Client: What is the starting design, and how does it sit on its target?

Consultant: It is a nanobody against a DUF559 domain-containing protein from Phnomibacter ginsenosidimutans. All structures and binding outcomes here are computed, with no experiment behind them.

Target: MLHGTAPQIFEAAKQLRNEMTAAEQLLWQFLKLDRKGLKFRRQHAIGIYVADFYCHKAKLVIELDGSVHDNPEVAERDAVREKDLKEWGYTIIRFNNKEVFGNVESVVNEIRRITNEIIKSNHNNQ

Starting nanobody: QVQLQESGGGLVQPGGSLRLSCAASGDLSNLIGMGWYRQAPGHQRELVAVKFNSGSIIYTESVKGRFTISRDNARKMVYLQMNSLKPEDTAVYYCNAGLDPEWGGLLLIKSYWGQGTQVTVSS

Predicted complex (target, then binder):
Amino acid sequence: MLHGTAPQIFEAAKQLRNEMTAAEQLLWQFLKLDRKGLKFRRQHAIGIYVADFYCHKAKLVIELDGSVHDNPEVAERDAVREKDLKEWGYTIIRFNNKEVFGNVESVVNEIRRITNEIIKSNHNNQ
Amino acid sequence: QVQLQESGGGLVQPGGSLRLSCAASGDLSNLIGMGWYRQAPGHQRELVAVKFNSGSIIYTESVKGRFTISRDNARKMVYLQMNSLKPEDTAVYYCNAGLDPEWGGLLLIKSYWGQGTQVTVSS
Repeated sequence: MLHGTAPQIFEAAKQLRNEMTAAEQLLWQFLKLDRKGLKFRRQHAIGIYVADFYCHKAKLVIELDGSVHDNPEVAERDAVREKDLKEWGYTIIRFNNKEVFGNVESVVNEIRRITNEIIKSNHNNQ
Repeated sequence: QVQLQESGGGLVQPGGSLRLSCAASGDLSNLIGMGWYRQAPGHQRELVAVKFNSGSIIYTESVKGRFTISRDNARKMVYLQMNSLKPEDTAVYYCNAGLDPEWGGLLLIKSYWGQGTQVTVSS
């Protein structure tokens, strides 16, 4: 069961998927390609939070950050969210929108590298 | 290997129009999409528009409604129609092609770039 995901959270995730930014839409065009069973989801609900992108096989959360995260209240909420997700066993990686717009293929290749390393590590621990 | 050759840049007044063209040659197997990036002096390169082989099109926000990307797959061409040009559109515009050739283990997307064409919008 996803960490107590409520119907209101599923509706919020659906609305956010309809409002994805250009950077999110660009990255999604690459991540939606099924490569060796690496399935990514967008605007995926995890408990009370919504992940920009998610790979279940690696429990990997991928976040795109805009240029306006200078607000201390936003930064504090992000830190609490990150702590919660890490305690729940998720790995979180972040890219800023400028990286995506500047070289999306490099971002995708880094995401693929990290995802494969997590899965390889999980296999070795079995 | 893919070669990309841009054309159509130039000097234009604010409010004017330009049409950029890019011819692709070489092995386009596993092409994901083709598009346009731009780089102004002192700025990082940024996406302008991309048209994916799936038919999906992405524009950066600042050009929506003013720029139109199109492709002629038979001629291996991508175009950028730029209308209502503004001084902030001044940049070198680069054609880009992305290929995902992976059918096995390590997956690397290959990017190919043209040499760039200057667009200058000045009164």

Numbering runs sequentially along each chain, not by an antibody scheme. The binder's Ile32 (CDR1), Leu47 (framework), Phe52 and Ile58 (CDR2) cover a largely hydrophobic patch around the target's Leu26, Phe30 and Phe101. In CDR3, Ile109 lies against target Phe30, Glu105, Val108 and Arg112, while Asp100 forms salt bridges with target Arg35 and Arg112.

Client: What does L28F do?

Consultant: It is predicted to improve binding, and becomes the working design. Neither leucine nor phenylalanine at this CDR1 position keeps contact with the target, so the interface offers no explanation.

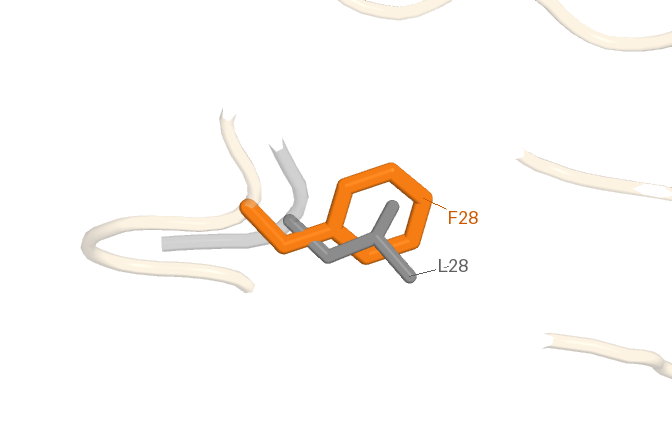
L28F, with no target residue near enough to draw; close-ups show old side chains in gray, new ones in orange and target residues in blue. Here and below, any dashes link polar atoms that lie close in one sampled model; the text goes by what most predictions agree on, which may be fewer bonds.

Client: And L107F, in CDR3?

Consultant: Predicted affinity is about the same, so leucine stays. Its backbone hydrogen bond to target Arg112 disappears and phenylalanine finds no lasting contact, suggesting that bond matters little here.

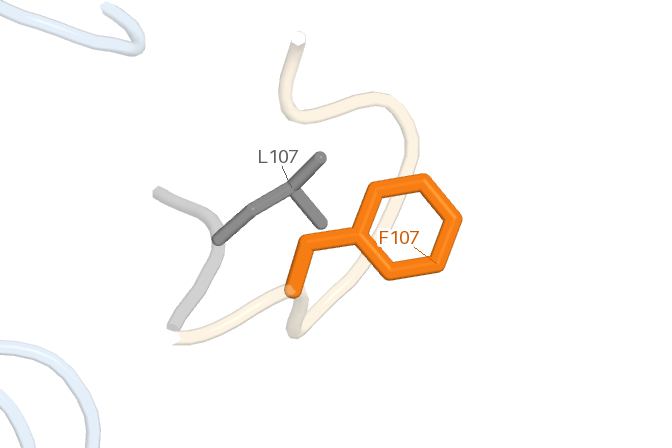
L107F, with no target residue within drawing distance.

Client: What about I32W?

Consultant: Predicted affinity is far lower, and the mutant cannot be placed reliably on the target. In the working design, Ile32 nestles against target Phe30 and Leu33, where tryptophan is probably too bulky.

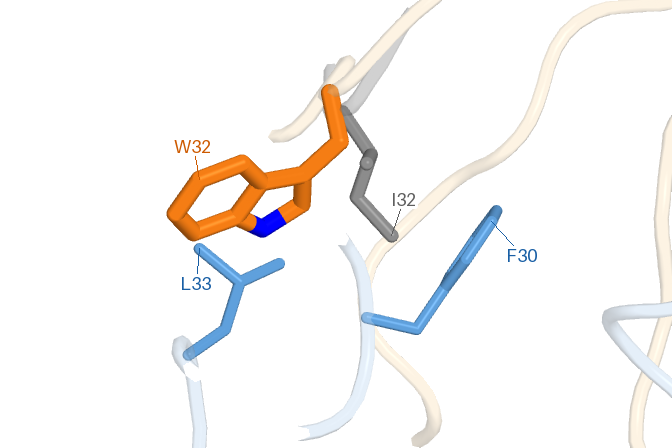
I32W overlaid on the earlier pose, with target Phe30 and Leu33.

Client: How does G105R fare?

Consultant: It is predicted to impair binding severely, leaving the binding position uncertain. The binder's Gly105 has no regular target contact to lose. Perhaps CDR3 needs glycine's flexibility or small size there.

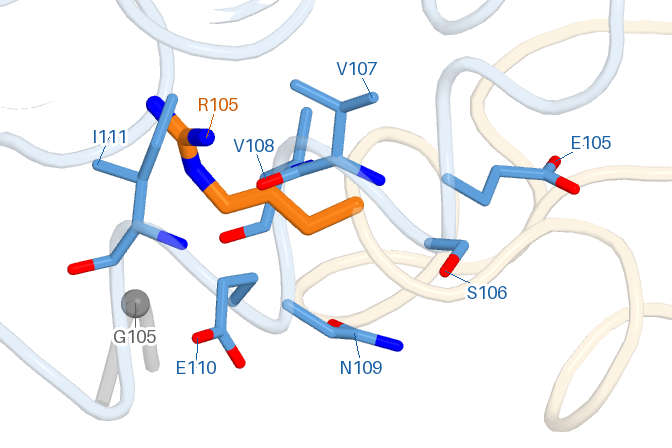
G105R overlaid on the earlier pose, with target residues Glu105 through Ile111.

Client: What happens with L106D+L108I+S111G?

Consultant: Predicted affinity is much lower, with no dependable model of the complex. Of these CDR3 residues, Leu108 originally rests on target Asn109, Ser111 hydrogen-bonds to target Glu105, and Leu106 has no consistent contact. No single mutation can be blamed.

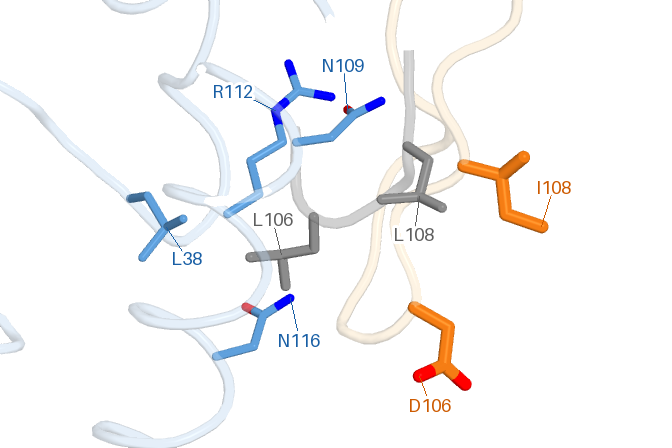
L108I and L106D overlaid on the earlier pose, with target Leu38, Asn109, Arg112 and Asn116.

Client: And V50T+S54I+G98P?

Consultant: The combination is predicted to impair binding. In CDR2, Thr50 loses valine's faint contact with target Leu26, while Ile54 leans on target Lys32 where serine grazed Gln29. In CDR3, Pro98 meets target Phe30, and Ser111 settles against target Glu105. These mostly added contacts don't explain the decline.

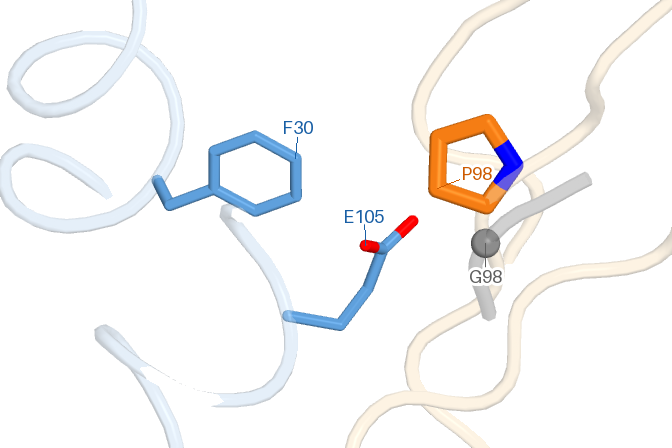
G98P, with target Phe30 and Glu105.

Client: What does I109Q do?

Consultant: Predicted affinity is far lower, and no convincing arrangement emerges. Ile109 fits among target Phe30, Glu105, Val108 and Arg112, with its backbone hydrogen-bonded to target Asn109. A polar amide probably suits that partly oily hollow poorly.

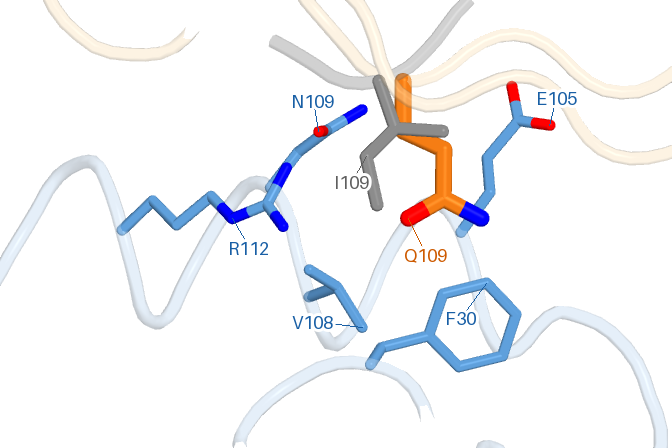
I109Q, with target Phe30, Glu105, Val108, Asn109 and Arg112.

Client: How about G98K?

Consultant: Predicted affinity is higher, and this becomes the working design. Glycine only brushes target Glu105; lysine forms a salt bridge with it and lies along target Phe30. Since the proline mutant also reaches Phe30, the charge pair is the likelier benefit.

Other contacts shift too. The binder's Asp100 gains a backbone hydrogen bond to target Arg35, Leu107 rests against that arginine, and Glu102 pairs with target Lys36. Hydrogen bonds from binder Arg45 to target Gly102 and from binder Leu107 to target Arg112 are lost.

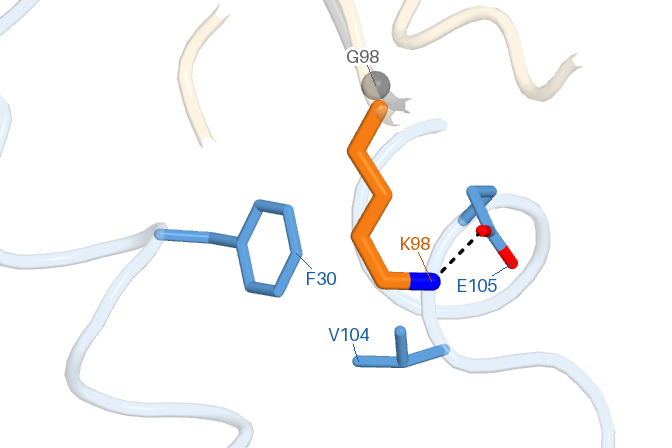
G98K, with target Phe30, Val104 and Glu105.

Client: And I109L?

Consultant: Predicted affinity is essentially unchanged, so isoleucine stays. Leucine loses touch with target Arg112 but keeps Phe30, Glu105, Val108 and the backbone bond to Asn109. Set beside glutamine, this suggests hydrophobicity matters more than exact branching.

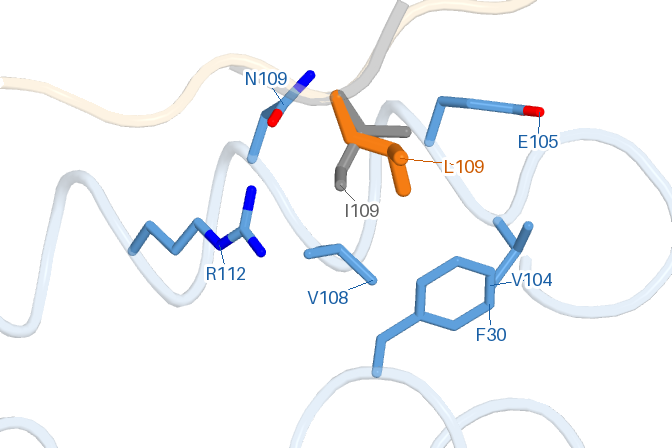
I109L, with target Phe30, Glu105, Val108, Asn109 and Arg112.

Client: What about S54I+S56N+L108W?

Consultant: Together they are predicted to impair binding greatly. Ile54, like serine, only skims target Gln29 and Lys32, and Asn56 preserves the hydrogen bond to Gln29. Trp108 reaches target Leu38 and Arg112, with a backbone bond to Asn109, which leucine rested on. Meanwhile, binder Glu102 loses target Lys36, and Asp100 loses its backbone bond to target Arg35. The large ring may displace CDR3, though its effect isn't isolated.

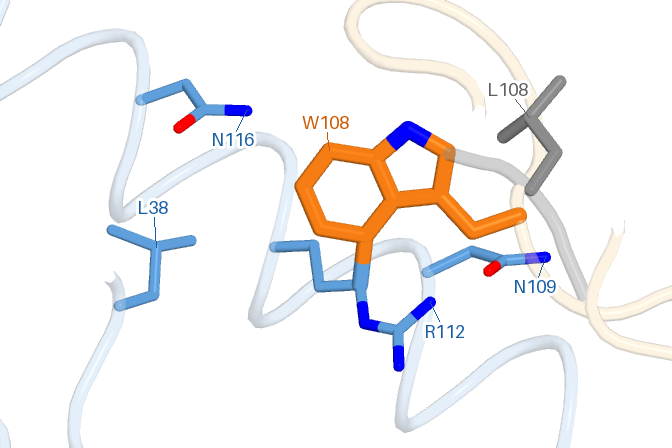
L108W, with target Leu38, Asn109, Arg112 and Asn116.

Client: How does F52R fare?

Consultant: Predicted affinity is lower. Phe52 covers target Leu26, Gln29 and Phe30. Arginine keeps the latter two and hydrogen-bonds to the Gln29 backbone, but gives up Leu26 and brings positive charge near target Lys32. The binder's Ile109 also loses target Phe30. Poorer hydrophobic coverage and repulsion are plausible causes.

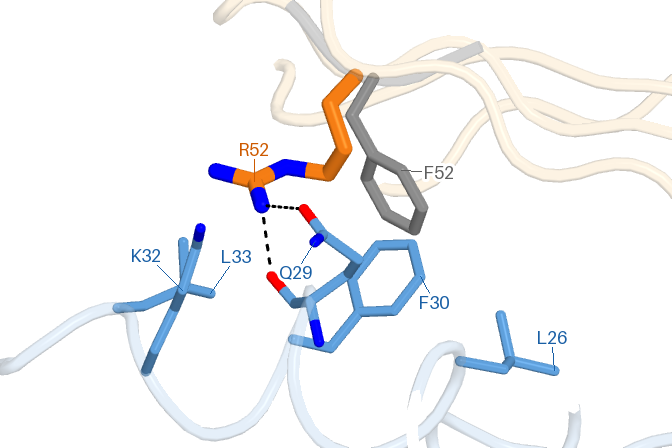
F52R, with target Leu26, Gln29, Phe30, Lys32 and Leu33.

Client: And F52W?

Consultant: It is predicted to impair binding sharply, with no trustworthy placement on the target. Being aromatic is apparently not enough: the space by target Leu26, Gln29 and Phe30 may fit phenylalanine but not a rigid double ring.

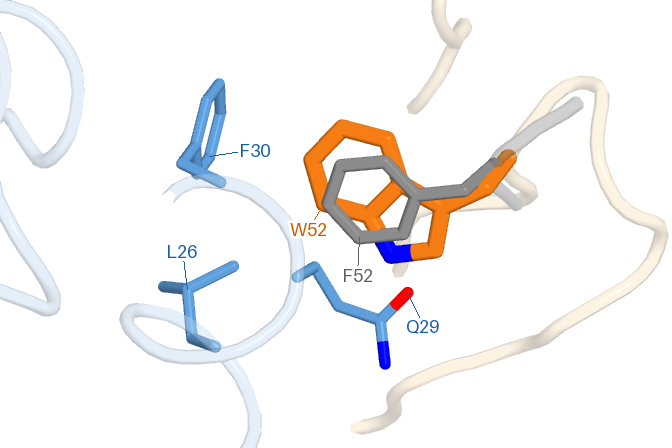
F52W, with target Leu26, Gln29 and Phe30.

Client: What does S54G do?

Consultant: Predicted affinity holds about level, and serine stays. Glycine drops the glancing contacts with target Gln29 and Lys32, which seem to contribute little.

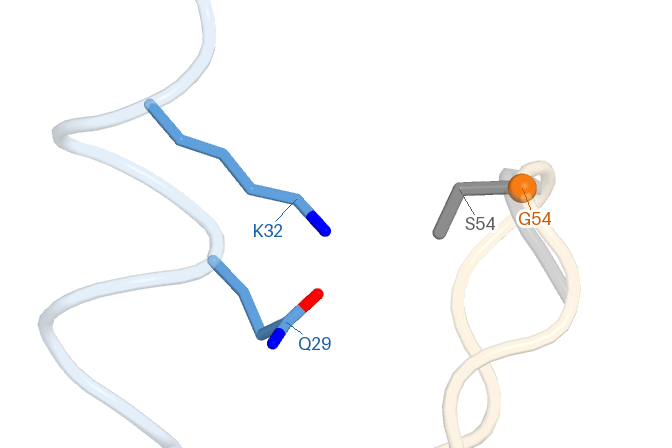
S54G, with target Gln29 and Lys32.

Client: And S56D?

Consultant: It is predicted to leave binding much the same, and isn't kept. Aspartate trades serine's hydrogen bond to target Gln29 for simple contact plus a salt bridge to target Lys32, and binder Ile58 also meets Gln29. The cost of shedding water from those charges may cancel the gain.

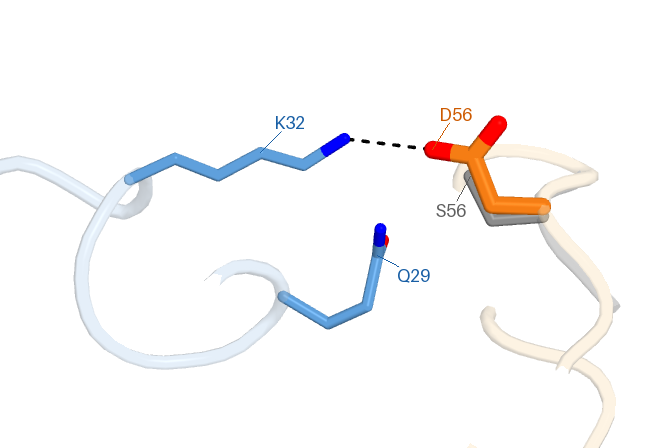
S56D, with target Gln29 and Lys32.

Client: What about S29T+S56A+L107F?

Consultant: This mutant is predicted to improve binding and becomes the working design. The binder's position 29, in CDR1, stays clear of the target. Ala56 rests against target Gln29 instead of hydrogen-bonding to it. Phe107 keeps leucine's contacts with target Arg35 and Lys36, while side-chain contact with Arg112 gives way to a backbone hydrogen bond. Binder Asp100 loses its backbone bond to Arg35, and Glu102 sits less closely against Lys36. L107F alone was neutral in an earlier background, so credit cannot be assigned.

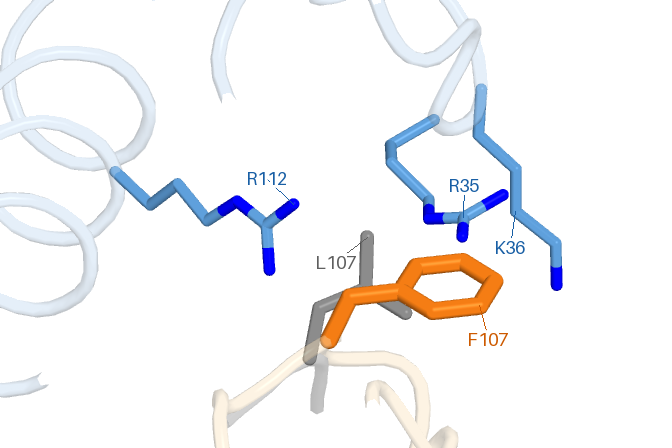
L107F, with target Arg35, Lys36 and Arg112.

Client: How does D100G fare?

Consultant: Predicted affinity is much lower. Glycine forfeits Asp100's salt bridges to target Arg35 and Arg112. The binder's Glu102, Phe107 and Ala56 also lose their contacts with target Lys36, Arg35 and Gln29, respectively, suggesting that this side chain anchors its surroundings.

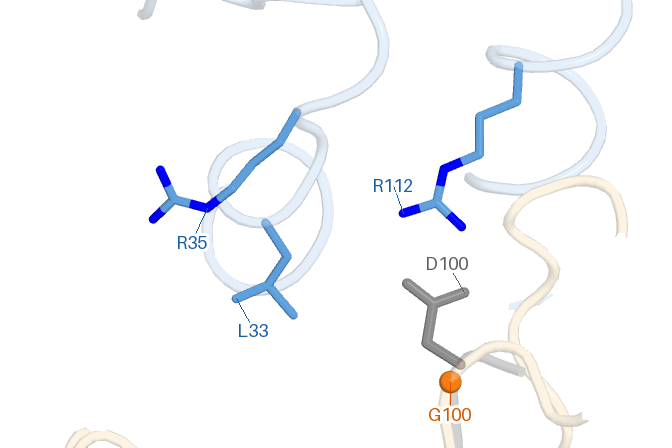
D100G, with target Leu33, Arg35 and Arg112.

Client: And D100E?

Consultant: Predicted affinity is similar, so aspartate stays. Glutamate keeps both salt bridges, suggesting either acid's length will serve. Elsewhere, binder Gln44 and Leu106 gain contacts with target Lys98 and Asn116, while binder Ala56 and Ile109 lose target Gln29 and Arg112.

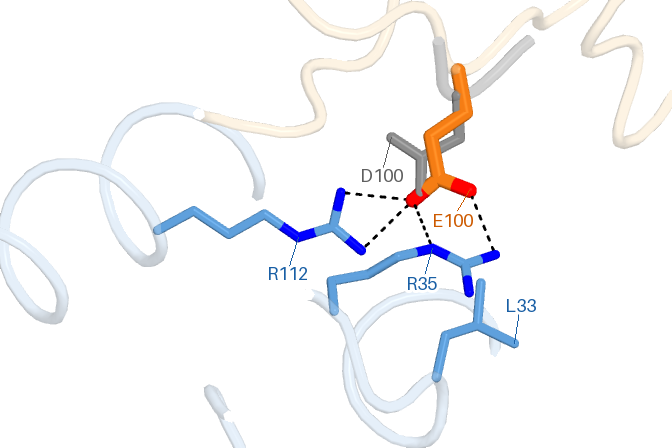
D100E, with target Leu33, Arg35 and Arg112.

Client: What about D100F?

Consultant: It is predicted to impair binding. The ring lies against target Leu33, Arg35 and Arg112, and its backbone hydrogen-bonds to Arg35, but both salt bridges go. Binder Gly105 gains a backbone bond to target Lys36, while Ile109 loses Arg112. Filling the space appears to compensate only partly for the missing charge.

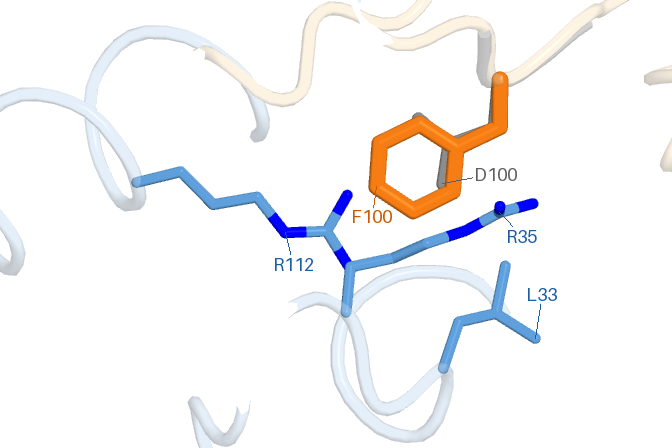
D100F, with target Leu33, Arg35 and Arg112.

Client: Which design comes out best overall?

Consultant: The one carrying L28F+S29T+S56A+G98K+L107F. Its predicted affinity is far higher than the starting design's, and its interface is modelled with confidence.

Final nanobody: QVQLQESGGGLVQPGGSLRLSCAASGDFTNLIGMGWYRQAPGHQRELVAVKFNSGAIIYTESVKGRFTISRDNARKMVYLQMNSLKPEDTAVYYCNAKLDPEWGGLFLIKSYWGQGTQVTVSS

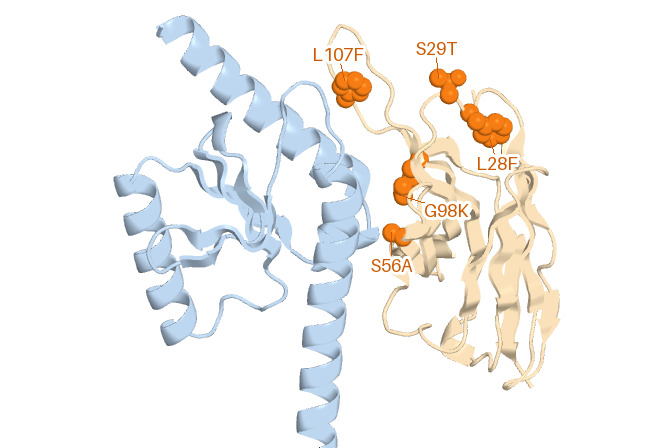
The whole final complex, with the target pale blue, the binder pale orange and side chains that differ from the start as orange spheres.

Client: So what does this target want from a binder?

Consultant: The predictions favor moderately sized hydrophobic residues around the target's Leu26, Phe30, Leu33 and Val108: isoleucine at binder position 32, phenylalanine at 52, and isoleucine or leucine at 109. The binder's Leu47 and Ile58 extend that coverage, though neither is varied.

They also favor complementary charges alongside: aspartate or glutamate at binder position 100 for target Arg35 and Arg112, and lysine at 98 for target Glu105. Binder positions 54 and 56 tolerate some small substitutions, and Phe28 is favored for reasons the contacts don't reveal.

They argue against tryptophan at binder positions 32 or 52, arginine at 52 or 105, glutamine at 109, and removing the negative charge at 100.